The starting design is an 88-residue minibinder that lays two helices against the loops and strands of its target, a PH (Pleckstrin Homology) domain-containing protein from Pseudonocardiaceae. All structures and binding outcomes here are computer predictions, not measurements.

The target's sequence is: MPLSAVVRERCRALLPPGTEIRYLFPVTAGSVLSFVQKPFIVVVTAENVIMLECSWLSHDRPKAVHWTYRRGIRLGPVDTTLDPTFTIEGTPFQTWDEYVPVIAAADAEVRDADFGPPDPLPDL

The binder starts as: SSGKTLEELLAEFRQAIEDAEYVARQIAAMRERGEDMDEEEEREERTTKLQILRSMIRTARDLEPLDPAAAAYVRRKEREYRRRFFPN

On the binder's first helix, Gln15 and Asp19 meet the target loop running from Leu33 to Val36, while Tyr22, Val23 and Gln26 gather around the target's Trp56. The second helix covers the target's Phe35, Trp56 and Leu57. Each step changes the running best, initially this design. Residues belong to the binder unless identified as the target's.

Does predicted binding go up, go down or stay flat after changing aspartate 19 to leucine, glutamine 26 to asparagine and arginine 33 to aspartate? Far down, and the variant cannot be placed reliably. Leucine cannot make Asp19's hydrogen bonds to the target's Ser34 and Phe35 backbone, and asparagine has less reach toward the target's Trp56. Either could contribute, but the changes are not separated.

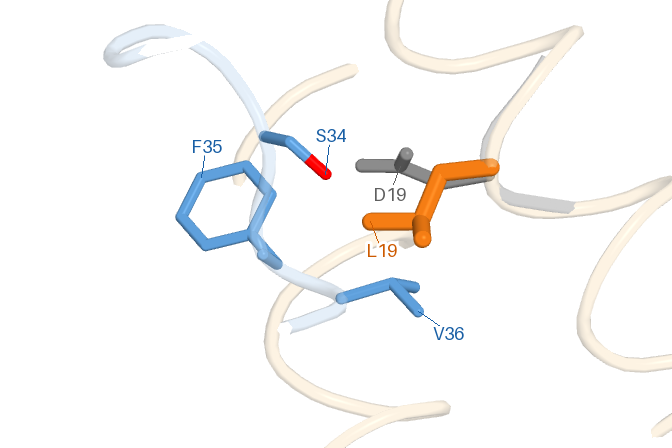
Aspartate 19 to leucine, overlaid on the earlier pose, with the old side chain gray, the new one orange and the target's Ser34, Phe35 and Val36 blue. These views use one predicted model apiece and draw its polar contacts as dashes; the description keeps to bonds found in a majority of the models.

Is changing alanine 11 to valine, glutamine 26 to histidine and glutamate 44 to serine favourable or unfavourable for modelled binding? Very unfavourable. Gln26 and Glu44 normally rest on the target's Trp56 and Leu57 respectively, so support for that loop may suffer. With no dependable pose, the cause stays uncertain.

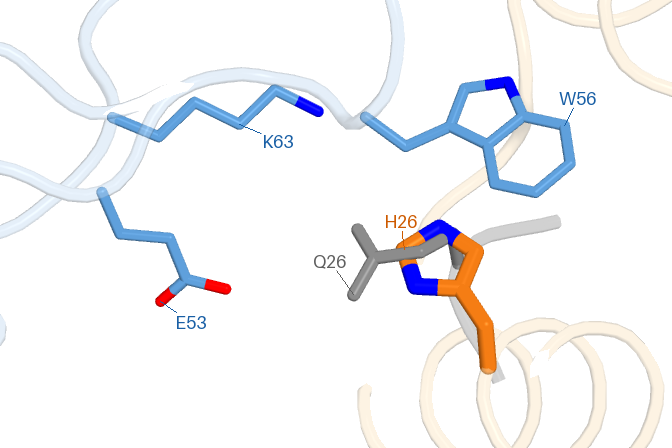
Glutamine 26 to histidine, beside the target's Glu53, Trp56 and Lys63.

Does changing alanine 29 to glutamate and glutamate 45 to isoleucine weaken or strengthen the predicted association? It strengthens it, and both changes enter the running best. Glu29 forms a salt bridge with the target's Lys63, where alanine had no lasting contact. Ile45 touches the target's Trp56 and Leu57 as glutamate did, but without placing a charge against those greasy side chains. Gln26 also gains a hydrogen bond to the target's Trp56 backbone, while Met37 leaves the target's Leu57. Either change could supply the benefit.

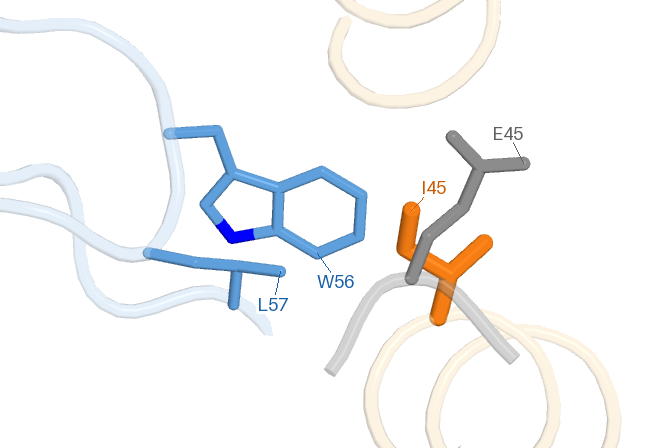
Glutamate 45 to isoleucine, beside the target's Trp56 and Leu57.

Is computed binding diminished by changing glutamine 26 to tryptophan? Yes, it is. The new ring still lies against the target's Trp56, but glutamine's hydrogen bonds to that residue's backbone and to the target's Lys63 disappear. Bulk seems a poor substitute for those polar links.

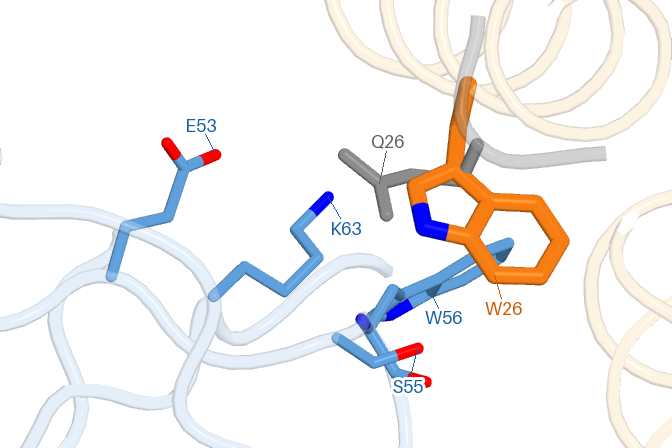
Glutamine 26 to tryptophan, among the target's Glu53, Ser55, Trp56 and Lys63.

Where does changing glutamate 41 to lysine leave predicted binding relative to the running best? Ahead, so the change is kept. Both side chains lean on the target's Leu57, but lysine adds a hydrogen bond to the target's Ser58, and Glu35, in the binder's loop, gains one to the target's Ser55. These additions may explain the gain, although lysine's bond does not persist in later models.

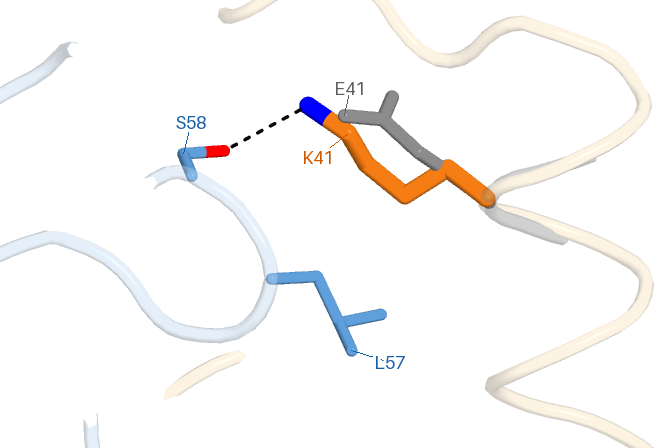
Glutamate 41 to lysine, beside the target's Leu57 and Ser58.

Does changing phenylalanine 13 to alanine, isoleucine 27 to valine and arginine 33 to aspartate enhance predicted affinity? Yes, and all three are carried forward. None of these positions more than grazes the target, so the effect may be indirect. Asp33 replaces a positive charge near the target's Lys63, and the smaller side chains may let the helices settle differently. Elsewhere, Arg25 pairs with the target's Glu53, and Glu12 and Met30 reach the target's Leu33 and Leu57 respectively, though Gln26 loses its bond to the target's Lys63.

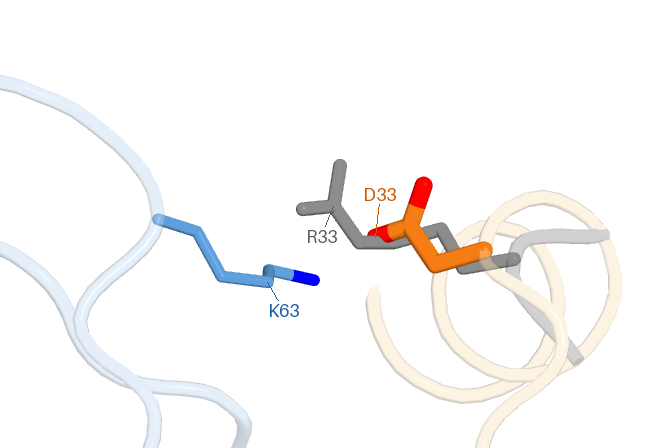
Arginine 33 to aspartate, near the target's Lys63.

Is modelled binding up, down or flat after changing aspartate 19 to asparagine, valine 23 to methionine and lysine 41 to alanine? Sharply down. Although similar to aspartate in shape, Asn19 loses the hydrogen bonds to the target's Ser34 and Phe35 backbone and rests on the target's Val36. Met23 keeps contact with the target's Trp56, while Ala41 scarcely reaches the target's Leu57. The hold on both loops probably loosens.

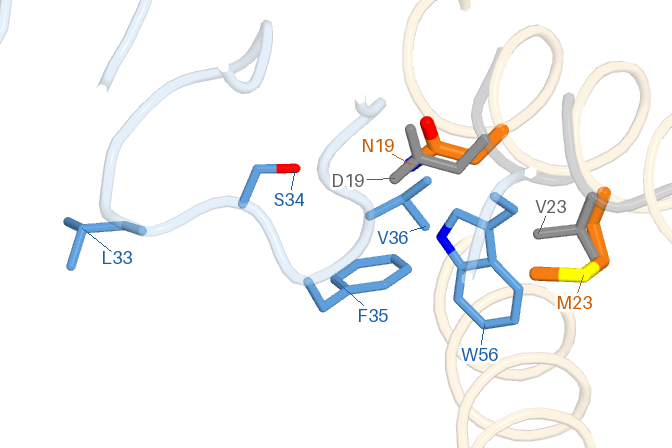
Aspartate 19 to asparagine and valine 23 to methionine, with the target's Leu33 through Val36 and Trp56.

Do the predictions count changing tyrosine 22 to histidine and valine 27 to alanine as favourable or unfavourable? Strongly unfavourable. Tyr22 spans the target's Val36, Lys38 and Trp56, whereas the smaller histidine misses the tryptophan, and Ala27 gives up valine's faint contact with it. Glu29's salt bridge goes too. Together the changes appear to leave the target's Trp56 less well enclosed.

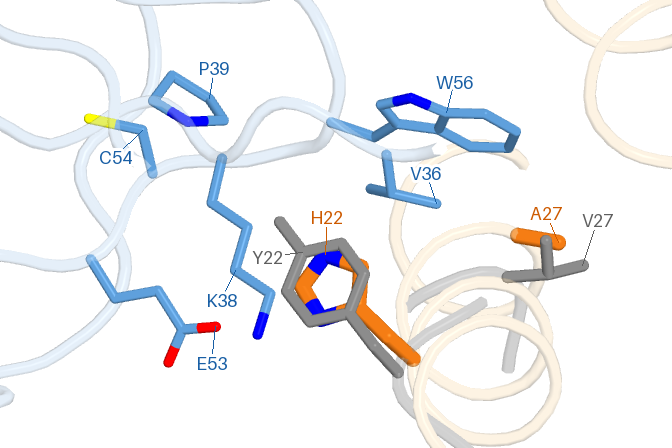
Tyrosine 22 to histidine and valine 27 to alanine, with target residues including Val36, Lys38 and Trp56.

Is the computed association weaker or stronger after changing glutamine 15 to tyrosine, aspartate 19 to phenylalanine and valine 23 to proline? Much weaker, with no trustworthy placement. Large rings replace Gln15, which hydrogen-bonds to the target's Ser31, and Asp19, which bonds to the same loop. Proline also tends to disrupt helices, so there are several plausible causes.

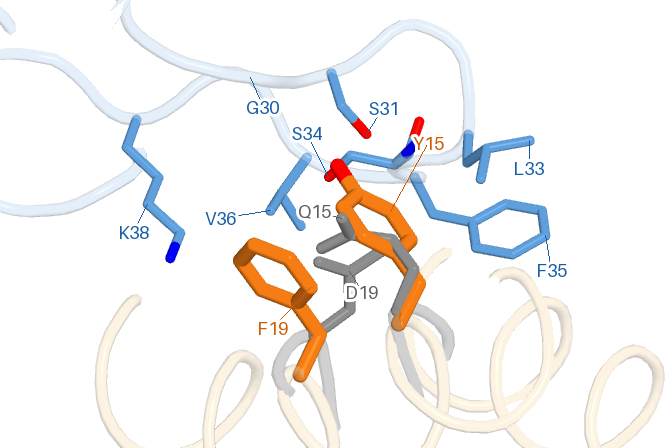
Aspartate 19 to phenylalanine and glutamine 15 to tyrosine, overlaid on the earlier pose near the target's Ser31 and Leu33 through Val36.

Does changing tyrosine 22 to phenylalanine diminish predicted binding? Yes. Only a hydroxyl is removed, and the ring still touches the target's Val36, Lys38 and Trp56, so its own contacts do not explain the drop. However, Arg25 loses its salt bridge and Glu12 leaves the target's Leu33, suggesting that the hydroxyl helps position the surrounding interface.

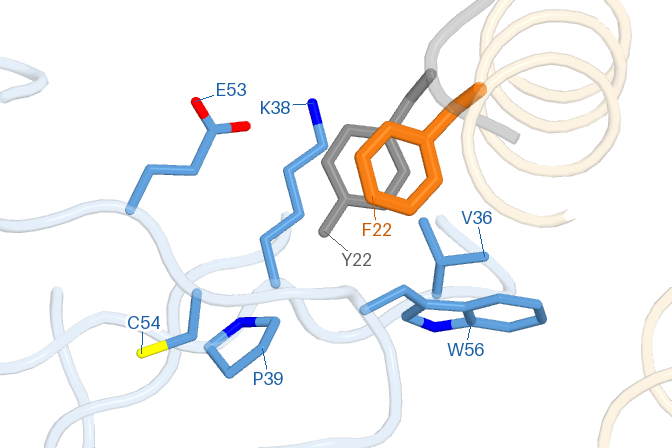
Tyrosine 22 to phenylalanine, with target residues including Val36, Lys38, Glu53 and Trp56.

Where does modelled binding stand against the running best after changing tyrosine 22 to tryptophan and valine 23 to leucine? Far behind. Both larger residues keep their old partners, including the target's Trp56, yet Arg25 parts from the target's Glu53 and Ile45 from the target's Leu57. The added volume may push neighbouring contacts out of alignment.

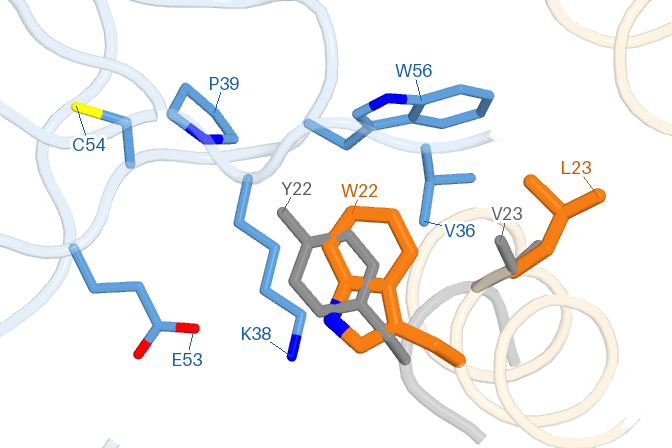
Tyrosine 22 to tryptophan and valine 23 to leucine, with target residues including Val36, Lys38 and Trp56.

Is expected affinity enhanced by changing aspartate 19 to tryptophan, arginine 25 to asparagine and glutamate 29 to serine? No, it is greatly diminished, and the binder's position becomes uncertain. The changes remove Asp19's hydrogen-bonding carboxylate along with the charges that pair with the target's Glu53 and Lys63. Each loss may contribute.

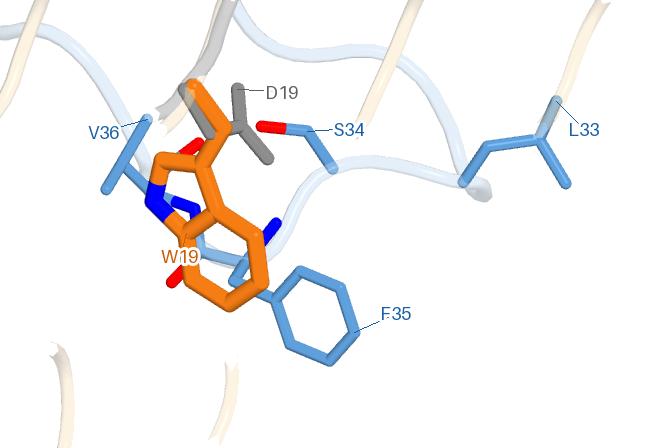
Aspartate 19 to tryptophan, overlaid on the earlier pose beside the target's Leu33 through Val36.

Does computed binding rise, fall or hold after changing isoleucine 45 to glutamate, threonine 48 to isoleucine and glutamine 51 to lysine? It falls. Ile48 adds contact with the target's Phe35, and Lys51 retains it. But the restored Glu45 misses the target's Leu57, and Met30 leaves the target's Trp56 and Leu57. This fits a preference for isoleucine at position 45 without isolating it.

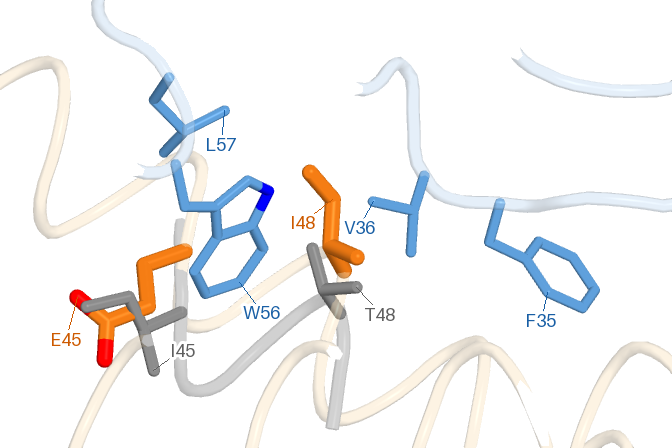
Threonine 48 to isoleucine and isoleucine 45 to glutamate, with the target's Phe35, Val36, Trp56 and Leu57.

Is changing arginine 25 to methionine and isoleucine 45 to phenylalanine favourable or unfavourable for predicted binding? Highly unfavourable. Uncharged Met25 cannot replace the salt bridge to the target's Glu53 and makes no consistent contact. Phe45 touches the target's Trp56 but misses its Leu57. A flat ring may fit that pair less well than a branched chain, although the lost bridge could matter as much.

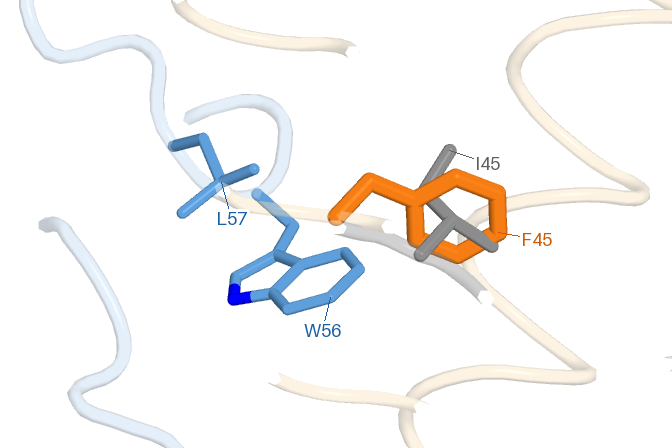
Isoleucine 45 to phenylalanine, beside the target's Trp56 and Leu57.

Does changing glutamine 26 to valine and glutamate 44 to isoleucine weaken or strengthen the modelled association? It weakens it. In the running best, Gln26 hydrogen-bonds to the target's Glu53 and Trp56 backbone, and valine keeps only the nonpolar contact with the tryptophan. Ile44 meets the target's Leu57 as glutamate did, though Met30 slips off it. The missing hydrogen bonds are a likely cause.

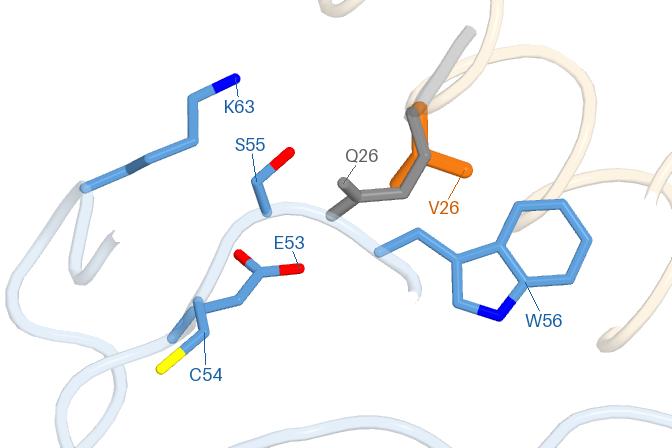
Glutamine 26 to valine, with target residues including Glu53, Trp56 and Lys63.

Is predicted binding diminished by changing valine 27 to leucine and isoleucine 52 to alanine? Yes, greatly. Leu27 makes fuller contact with the target's Trp56, and Ala52 still touches the target's Phe35, so their contacts do not readily explain the fall. Alanine presumably covers less of that ring, and leucine may displace Met30, which loses the target's Leu57.

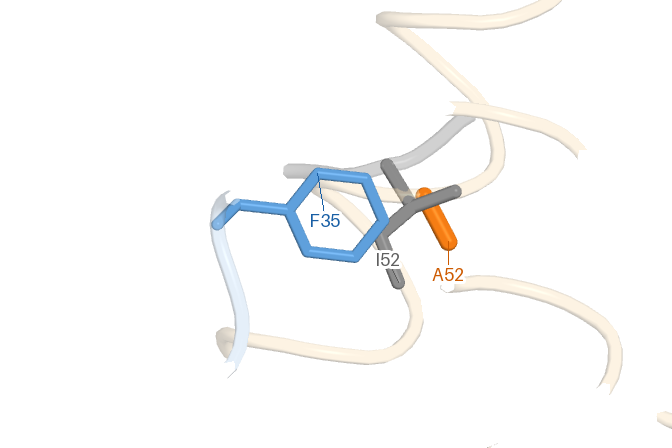
Isoleucine 52 to alanine, beside the target's Phe35.

How does computed binding compare with the running best after changing glutamate 12 to lysine, glutamate 29 to arginine and isoleucine 52 to leucine? It falls behind. Lys12 only brushes the target's Leu33, while Leu52 stays on the target's Phe35. Arg29 switches its salt bridge to the target's Glu53 but remains against the target's Lys63, where like charges may repel. Glu35 swaps the target's Arg61 for that lysine, so new pairings form without an overall gain.

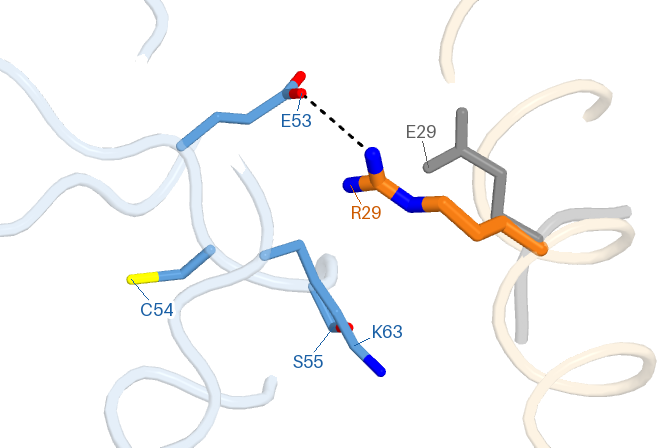
Glutamate 29 to arginine, among the target's Glu53, Cys54, Ser55 and Lys63.

Does changing alanine 11 to tryptophan, glutamine 26 to phenylalanine and isoleucine 45 to tyrosine enhance predicted affinity? No, it drops steeply. Trp11 gains a firmer contact with the target's Leu33, but Phe26 lacks glutamine's hydrogen bonds and Tyr45 misses the target's Leu57. Met30's contacts and Glu35's bond to the target's Ser55 also vanish, suggesting that the rings crowd this loop.

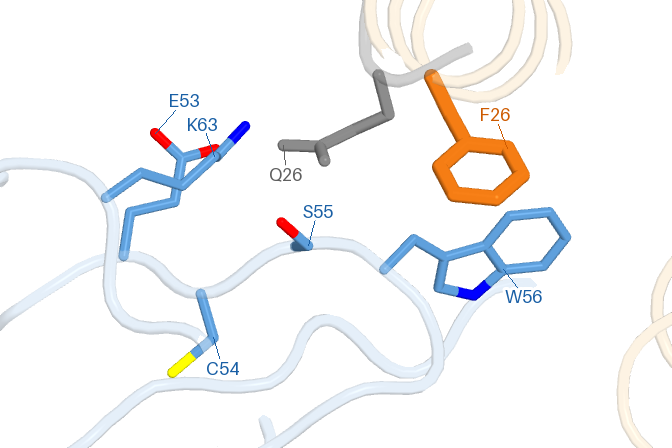
Glutamine 26 to phenylalanine, with target residues including Glu53, Ser55 and Trp56.

Is expected binding up, down or flat after changing glutamate 12 to leucine, glutamine 26 to arginine and glutamate 35 to histidine? Far down. Leu12 preserves contact with the target's Leu33. Arg26 pairs with the target's Glu53 but drops the bond to the target's Trp56 backbone, while Arg25 and Glu29 lose their salt bridges. His35 forfeits glutamate's polar links to the target's Ser55 and Arg61. The new charge pair seems to come at the expense of a wider network.

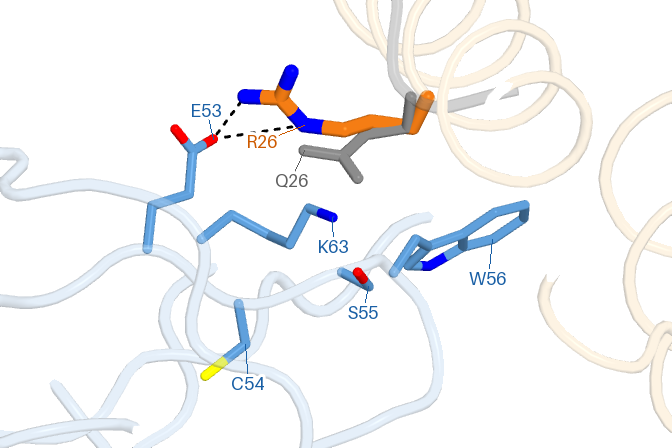
Glutamine 26 to arginine, with target residues including Glu53, Trp56 and Lys63.

The best design overall comes from the sixth step and is predicted to bind far better than the start. It carries phenylalanine 13 to alanine, isoleucine 27 to valine, alanine 29 to glutamate, arginine 33 to aspartate, glutamate 41 to lysine and glutamate 45 to isoleucine, and its interface is modelled with confidence.

Its sequence is: SSGKTLEELLAEARQAIEDAEYVARQVAEMREDGEDMDEEKEREIRTTKLQILRSMIRTARDLEPLDPAAAAYVRRKEREYRRRFFPN

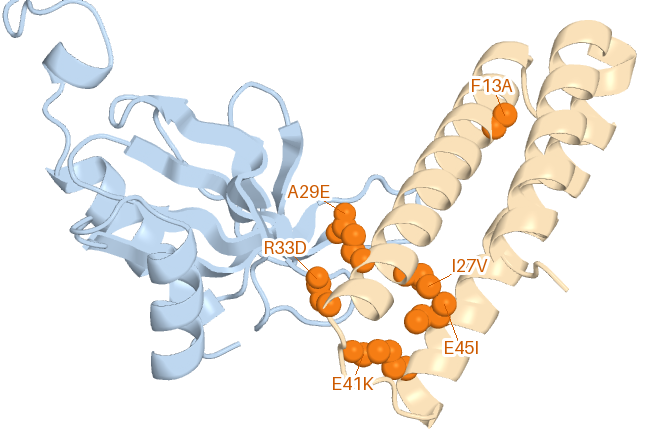
The whole final complex, with the target pale blue, the binder pale orange and side chains that differ from the start as orange spheres.

The predictions favour a binder that fits closely around the target's Trp56, Leu57 and Phe35. Tyr22, Val23, Met30, Ile45 and Thr48 surround the tryptophan, Lys41 and Glu44 help cover the leucine, and Gln51, Ile52 and Ser55 meet the phenylalanine. Single changes give the clearest preferences: tyrosine over phenylalanine at 22, hydrogen-bonding glutamine over tryptophan at 26, and lysine over glutamate at 41. Combined changes suggest branched hydrophobic side chains at 45 and 52.

Around that centre, the predictions favour matched polar partners: aspartate at 19 for the target's Ser34 and Phe35 backbone, a positive charge at 25 for the target's Glu53, and negative charges at 29 and 35 for the target's Lys63 and Arg61. These preferences also rest on combined changes. The models argue against aromatic rings at 19, 26 and 45, extra bulk at 22 and 23, and trading an established hydrogen-bond or charge network for one new contact.